Editing a minibinder against an RNA 2',3'-cyclic phosphodiesterase

Target, from Methanothermobacter thermautotrophicus: MKVRAFLAVDLDEGLRDHVSRIQDTLKSADAQVKFVEPENLHFTLKFFGDVGEGKLRRIENVVRDTLRGYEPFEISIRGAGVFPNPRYIRVVWLGVENPETFSDLQRSLDMEFVKMGFRPERDYVPHLTVGRVKGPRNRDKLAELIGELQNVEVGSMRVSEVSLKRSELTPAGPIYTDMEVFRL

Starting binder, 88 residues: GPGLYYPFLKAMRDDYDAQKLMKIAVEILRKSKTPQEFNSKVVKKLEEMIKNGNDSDDVKWLLDFMSSLTDEDAEDFVEDLKDVEDDF

In silico complex, binder last:
């Protein structure tokens, strides 16, 4: 049996209301945006796709071994952006001001995952997806609001755990389940 | 950052509404000899879907986006798509 799996750092509970206020500001554009639920906010470290039980255990071992080299660290969440570009917004995200340790952790993990046969990542830039645009209504107004949030201060959090998650895609949105949680 | 379209394409893996469209795009990629051929075929397919009543907002969004790509953009897009094609 294969499961659709990814590795992530969940947004600190103390920052959920801060992100929700940013999402509320974006709602004023009256654009077609499906916003990420507070409990689903996260930073992705690696996407594995559909993997079997044996590979999941190997992933767990890589995570445990890699995390031995890290102590809990802080990140500051700041700024807003889009993918792919402001003219054709599909994804709205918040950035990390001081990403260096997070990026190093992600890179260290990826180097080991590549040895297992996973494709290497092209970059190690953390971002927090907060919404997905589902249609064209008021897209220009949405882009304008996001531009005004380019330097928004959201808050800081401590990265102290990493979660291996199962993803089930549904029409109502993804359902995420923690399969294993690893502490730094 | 690196790969203009790479972060966008990775994000589509978690987008339920995008899954069918991304599978279609990957199938066209595998049958195309150049990025320009790929882009042209995807645009044509999306136009046909709209004519046949398959005109969801996701189809319209993707058509508008793909129609905006220059030849150079299409080269970058195809290069980035190849890195995630097995995820769809």
């Amino acid at each position: 049996m294969k499961v659709r799996a990814f590795l992530a750092v969940d947004l600190d509970e103390g920052l959920r209301d801060h992100v929700s206020r940013i999402q509320d500001t974006l709602k004023s554009a009256d654009a077609q945006v499906k916003f990420v639920e507070p409990e689903n906010l996260h930073f992705t470290l690696k996407f594995f796709g559909d993997v079997g039980e044996g590979k999941l255990r190997r992933i767990e071992n890589v995570v445990r071994d890699t995390l031995r080299g890290y102590e809990p660290f802080e990140i500051s969440i700041r700024g807003a952006g889009v993918f792919p570009n402001p003219r054709y917004i599909r994804v709205v995200w918040l950035g990390v001001e001081n990403p260096e340790t997070f990026s190093d952790l992600q890179r260290s993990l990826d180097m080991e995952f590549v040895k297992m046969g996973f494709r290497p990542e092209r970059d190690y830039v953390p971002h927090l997806t907060v919404g997905r645009v589902k249609g064209p209504r008021n897209r220009d107004k949405l882009a304008e609001l996001i531009g005004e949030l380019q330097n928004v201060e959201v808050g800081s959090m401590r990265v102290s755990e990493v979660s291996l998650k199962r993803s089930e895609l549904t029409p109502a949105g993804p359902i995420y389940t923690d399969m294993e949680v690893f502490r730094l | 950052g690196p790969g203009l379209y790479y972060p966008f394409l990775k994000a589509m893996r978690d987008d339920y509404d995008a899954q069918k469209l991304m599978k279609i795009a990957v199938e066209i990629l595998r049958k195309s000899k150049t990025p320009q051929e790929f882009n042209s075929k995807v645009v044509k397919k999306l136009e046909e879907m709209i004519k046949n009543g398959n005109d969801s907002d996701d189809v319209k969004w993707l058509l508008d986006f793909m129609s905006s790509l220059t030849d150079e953009d299409a080269e970058d897009f195809v290069e980035d798509l190849k890195d995630v094609e097995d995820d769809f």

The target site mixes basic residues (Arg4, Arg90, Arg119, Arg122, Arg132, Lys134) with nonpolar patches around Phe47, Phe83, Pro84, Tyr88 and Leu169. The binder meets it mainly through helices 1, 2, 4 and 5. All structures and binding outcomes here are computed, and none has been checked by experiment. Each round edits the template, meaning the best binder so far.

1. p.Pro2Arg + p.Asp57Gln + p.Asp64Leu + p.Lys82Asp. On helix 4, Asp57 hydrogen-bonds to target Gln32, and Asp64 lies against target Tyr88 while pairing with Arg139. Binder Pro2 and Lys82 graze target Arg122 and Arg119, respectively. I flag this set as far looser than the template in the prediction, so it is dropped. No reliable bound arrangement emerges, leaving no contacts to interpret. Removing the helix 4 carboxylates may matter, but no edit can be singled out.

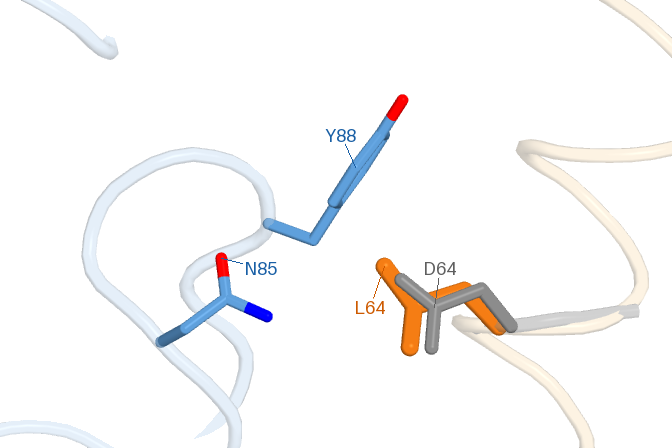
p.Asp64Leu near target Asn85 and Tyr88, with the old binder overlaid on the new pose, the old side chain gray, the new one orange and target residues blue. Dashes in these pictures mark polar contacts in a single prediction; a bond that most other predictions lack is treated as absent in the text.

2. p.Pro2Glu + p.Phe8Met + p.Asp14Phe + p.Ser68Gly. On helix 1, Phe8 covers target Phe83, Pro84 and Arg90, and Asp14 pairs with target Arg4. Binder Pro2 grazes target Arg122, and Ser68 meets target Tyr88. The edits leave predicted affinity about level and are not kept. Phe14 nestles against target Phe6, Phe47 and Tyr176, but Met8 loses target Phe83, Gly68 hardly reaches its partner and Glu2 holds nothing. New aromatic packing may offset the losses.

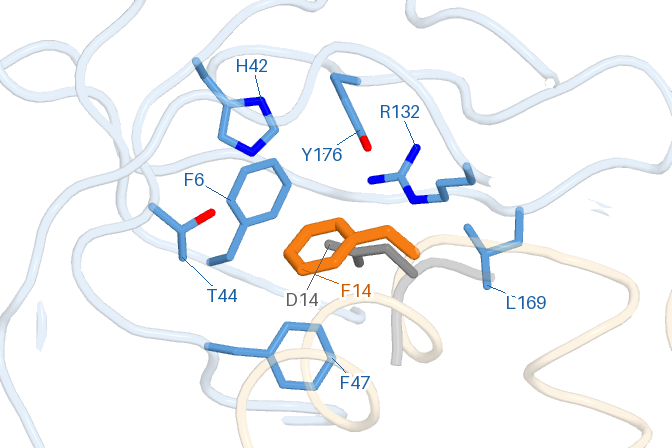
p.Asp14Phe among target Phe6, Phe47, Arg132 and Tyr176.

3. p.Arg13Gln + p.Asp58Glu + p.Phe65Tyr. Binder Arg13 touches target Phe47 and makes a backbone hydrogen bond to Arg4. On helix 4, Asp58 pairs with target Arg90 and Lys134, while Phe65 covers target Pro84 and Tyr88. Here is the call: predicted binding is down, and the template stands. Gln13 and Glu58 preserve their contacts, but Tyr65 loses target Pro84 and binder Phe8 loses target Phe83, suggesting a poorer fit on the nonpolar patch.

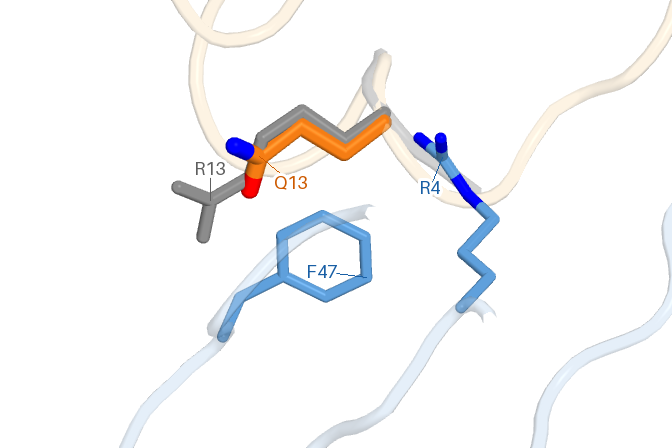
p.Arg13Gln beside target Arg4 and Phe47.

4. p.Pro2Glu + p.Asp17Glu + p.Gln19Glu + p.Asp83Glu. On helix 2, Asp17 pairs with target Lys134 and Gln19 touches target Leu169. Target Arg122 forms a salt bridge with binder Asp83 and brushes Pro2. The prediction flags this set as probably looser than the template, which stays. Glu2 and Glu19 behave like their predecessors, while Glu17 and Glu83 lose the salt bridges. Glutamate's extra methylene may put the same charge in a less useful place.

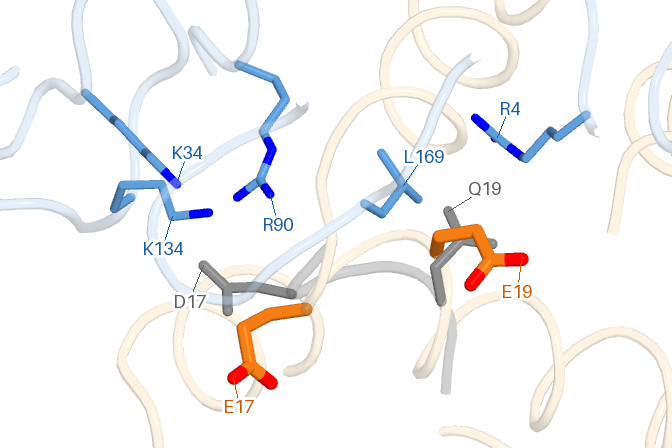
p.Gln19Glu and p.Asp17Glu with target Lys134 and Leu169.

5. p.Pro7Asn + p.Asp71Glu + p.Asp83Ala. Pro7, in helix 1, rests on target Phe83. On helix 5, Asp83 pairs with target Arg122 and Asp71 has no lasting partner. The edits boost predicted affinity and become the template. Asn7 still meets target Phe83, Ala83 lies against target Arg122, and Glu71 stays free. Binder Asp14 gains a salt bridge to target Arg132. Removing proline may relax helix 1, and alanine may fit more easily against arginine, but these effects are not separated.

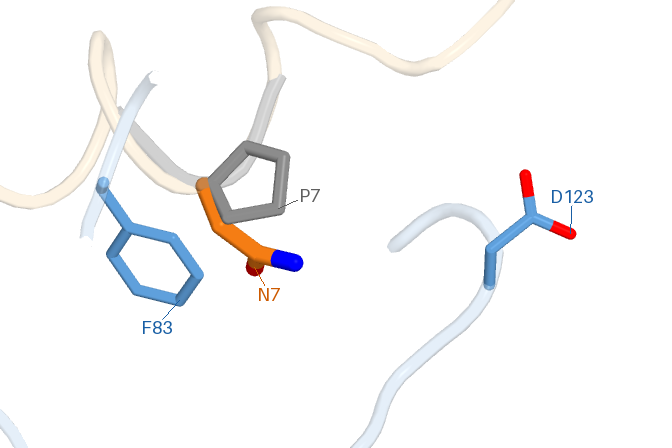
p.Pro7Asn near target Phe83 and Asp123.

6. p.Met12Glu + p.Asp14Glu + p.Tyr16Lys. Binder Met12 leans on target Arg90, Asp14 pairs with target Arg4 and Arg132, and Tyr16 covers target Leu169, Thr170 and Pro171. The call is that predicted binding is flat, so nothing carries forward. Glu12 adds a salt bridge to target Arg90 as binder Asp15 loses its own. Glu14 trades target Arg132 for a hydrogen bond to Tyr176, and Lys16 covers the same patch as the ring did. The exchanges seem to cancel.

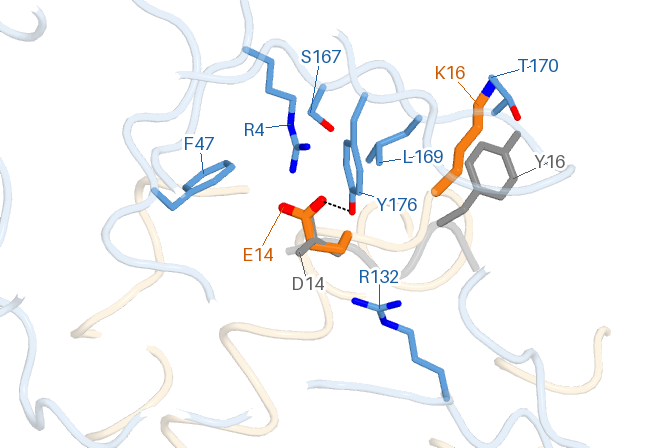
p.Asp14Glu and p.Tyr16Lys with target Arg4, Arg132, Leu169 and Tyr176.

7. p.Ser68Gly + p.Glu79Lys + p.Ala83Asp. Binder Ser68 meets target Tyr88, while Ala83 rests on target Arg122 and Glu79 skims it. This set is flagged as looser than the template in the model and is dropped. Asp83 pairs with target Arg119 and Arg122, Lys79 remains peripheral, and Gly68 nearly loses contact. Binder Asp14 and Asp17 give up salt bridges. The new ion pairs apparently cannot cover these losses, and glycine may also destabilize helix 4.

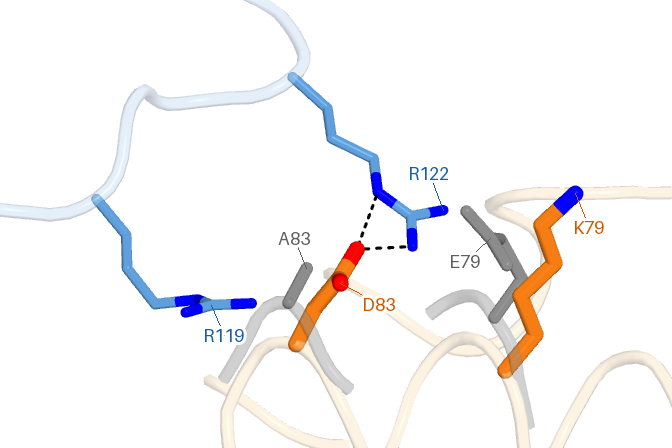
p.Ala83Asp and p.Glu79Lys beside target Arg119 and Arg122.

8. p.Phe8Ile + p.Arg13Gln + p.Trp61Gln + p.Glu79Tyr. Binder Phe8 covers target Phe83, Pro84 and Arg90, and Trp61 on helix 4 spans target Pro84, Tyr88, Ile89 and Arg90. Binder Arg13 meets target Arg4 and Phe47, and Glu79 skims target Arg122. The edits severely compromise predicted affinity and are discarded. The binder can no longer be placed with confidence. Stripping both aromatics from one patch is a plausible cause, though unproven.

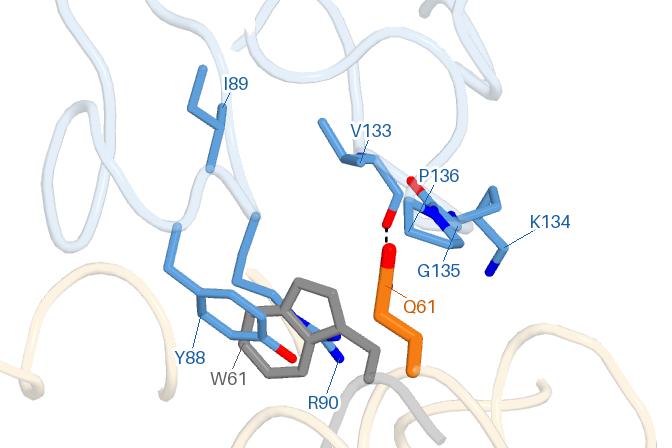
p.Trp61Gln with target Tyr88, Ile89, Arg90 and Val133.

9. p.Ala11Glu + p.Lys44Glu + p.Ser56Thr. Ala11, on helix 1, touches target Val91, while Lys44 on helix 3 and Ser56 in a binder loop have no stable target contact. Here the call is that predicted binding is up, making this the template. Glu11 lies against target Phe83, Val91 and Thr129, hydrogen-bonds to His127 and Thr129, and pairs with Arg132. Glu44 and Thr56 remain unengaged. A carboxylate with such complementary partners is the likeliest explanation, although it is not tested alone.

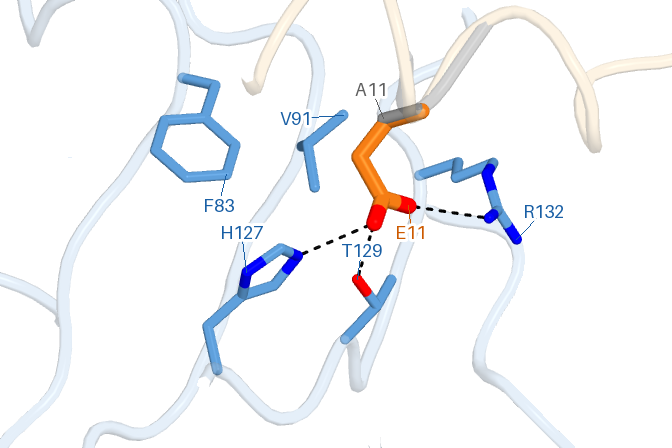
p.Ala11Glu among target Phe83, Val91, His127, Thr129 and Arg132.

10. p.Leu4Ile + p.Gln19Glu + p.Met66Gln. Binder Gln19 touches target Leu169, whereas Leu4 in the opening loop and Met66 on helix 4 lack consistent partners. The prediction flags this as probably indistinguishable from the template, which stays. Ile4 grazes target Pro84, Glu19 keeps target Leu169, and Gln66 remains free. Binder Trp61 picks up target Gly135 while Asp14 loses target Arg4, so small shifts may balance.

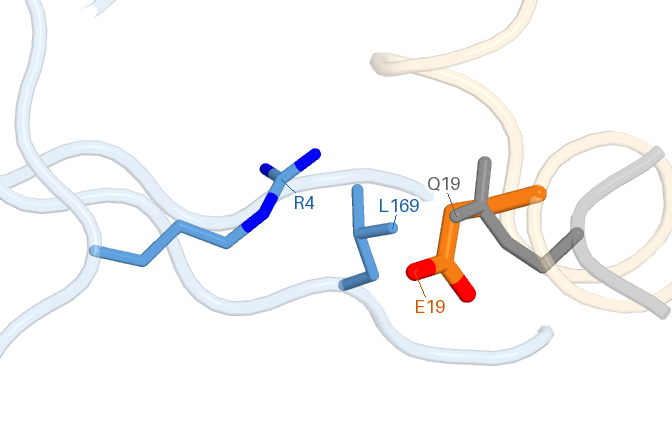
p.Gln19Glu near target Arg4 and Leu169.

11. p.Gln19Glu + p.Ser40Ala + p.Thr70Ser. Binder Gln19 again starts against target Leu169, with Ser40 on helix 3 and loop residue Thr70 off the interface. The edits spare predicted affinity and are not adopted. Glu19 keeps the contact, and Ala40 and Ser70 add none. Glutamine and glutamate have similar shapes, which is presumably what matters against a leucine.

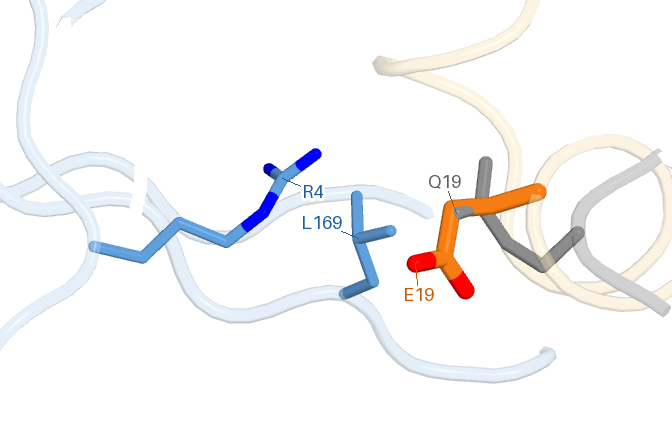
p.Gln19Glu with target Arg4 and Leu169.

12. p.Val43Ile + p.Ser68Gly + p.Glu85Gln. Binder Ser68 meets target Tyr88, Glu85 brushes target Arg119, and Val43 on helix 3 is off the interface. The call: predicted binding is down, and the template stands. Ile43 and Gln85 gain nothing, Gly68 scarcely reaches target Tyr88, and binder Asp64 loses that ring too. Glycine may loosen this end of helix 4, although round 2 accommodates it alongside different edits.

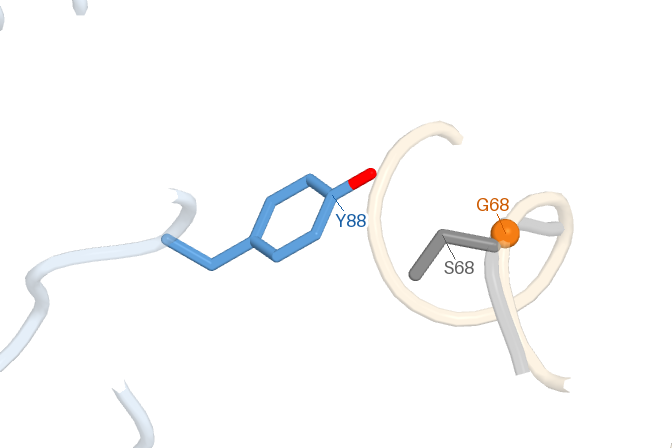
p.Ser68Gly beside target Tyr88.

13. p.Arg13Trp + p.Asp64Glu + p.Ser68Val + p.Glu79Tyr. Binder Arg13 meets target Arg4 and Phe47, Asp64 and Ser68 touch target Tyr88, and Glu79 now has a backbone hydrogen bond to target Arg122. This set is flagged as about equal to the template in predicted binding and is left behind. Trp13 spreads over target Arg4, Phe6, Phe47 and Gly49, Glu64 pairs with target Arg139, and Tyr79 leans on target Arg122. However, Val68 disengages and binder Glu11 and Met12 lose packing, which may cancel the gains.

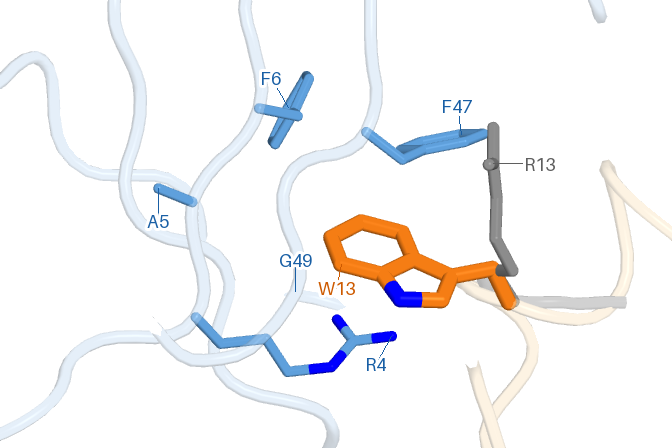
p.Arg13Trp among target Arg4, Phe6, Phe47 and Gly49.

14. p.Leu4Ile + p.Gln19Glu + p.Met66Gln + p.Glu79Lys. Binder Leu4 and Met66 lack steady partners, Gln19 touches target Leu169, and Glu79 has its backbone bond to target Arg122. The edits boost predicted affinity and become the template. Ile4, Glu19 and Gln66 sit as in round 10, and Lys79 retains the backbone bond. Only p.Glu79Lys distinguishes the two rounds, so it tips the balance in this background. Its contacts do not explain why, though it may ease repulsion within the acidic helix 5.

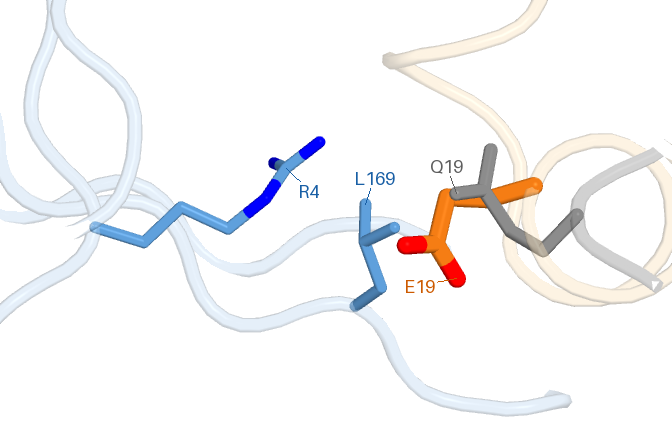
p.Gln19Glu beside target Arg4 and Leu169.

15. p.Ser40Ala + p.Glu47Lys + p.Lys79Glu. Binder Ser40 and Glu47 lie on helix 3, off the interface, and Lys79 holds the backbone bond to target Arg122. The call is that predicted binding is probably down, so the template stays. Glu79 forms a salt bridge with that arginine, while Ala40 and Lys47 remain free. The contacts do not account for a decline, but it agrees with a preference for Lys79 here.

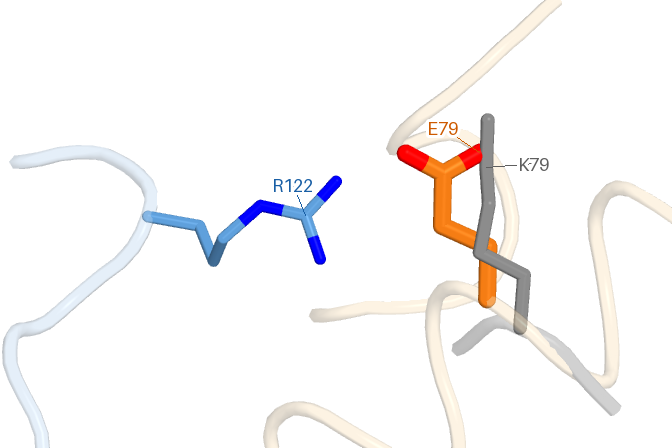
p.Lys79Glu next to target Arg122.

16. p.Arg13Lys + p.Trp61Gln + p.Asp64Met. Binder Trp61 now spans target Tyr88, Arg90, Val133, Lys134 and Gly135. Binder Arg13 meets target Arg4 and Phe47, and Asp64 has no lasting partner. The set is flagged as far looser than the template in the prediction and is dropped. Lys13 preserves its contacts and Met64 makes none. Gln61 keeps target Tyr88 and Gly135 and hydrogen-bonds to Arg139, but loses the rest. Together with round 8, this points to the broad indole ring as hard to replace.

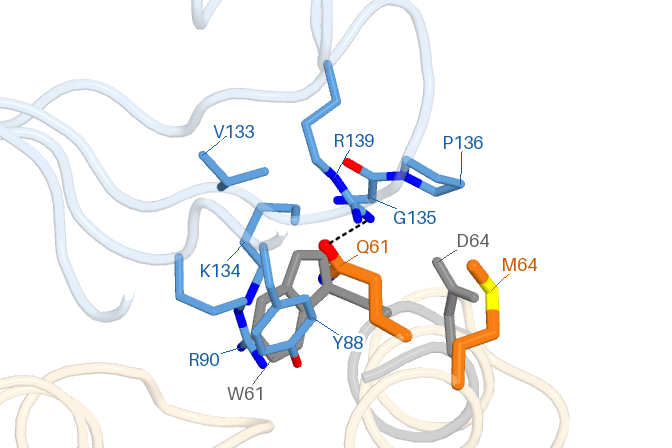
p.Trp61Gln and p.Asp64Met with target Tyr88, Arg90, Gly135 and Arg139.

The best design is the round 14 template, which also carries the edits of rounds 5 and 9. It has a confidently modelled interface and is predicted to bind far better than the start.

Final binder: GPGIYYNFLKEMRDDYDAEKLMKIAVEILRKSKTPQEFNSKVVEKLEEMIKNGNDTDDVKWLLDFQSSLTEEDAEDFVKDLKAVEDDF

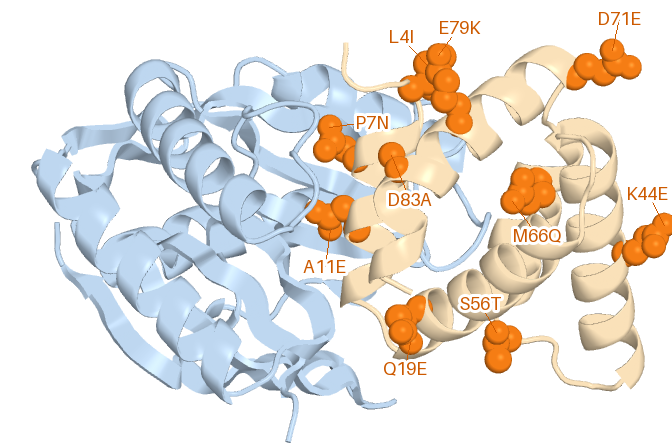
The final complex, with the target pale blue, the binder pale orange and side chains that differ from the start as orange spheres.

The predictions favor a binder that lays aromatics on the nonpolar patches: Phe8 on target Phe83 and Pro84, Trp61 between target Tyr88 and the Val133 to Gly135 stretch, and Phe65 on target Tyr88. Binder position 16 appears to accept either a ring or a long aliphatic stem against target Leu169.

They also favor acids placed where the target has matching partners. Binder Glu11 reaches target His127, Thr129 and Arg132, supported by Asp14 on the same arginine, Asp15 on target Lys134, and Asp58 on target Arg90 and Lys134. Near target Arg122, however, the preferred design has Ala83 and Lys79, even though acids at either position can form salt bridges.

On these predictions, avoid trading Trp61 for a smaller polar residue, and be wary of glycine at binder position 68 or of lengthening aspartates that already reach their partners. Most of this evidence comes from combined edits, and an added contact often arrives with a loss elsewhere.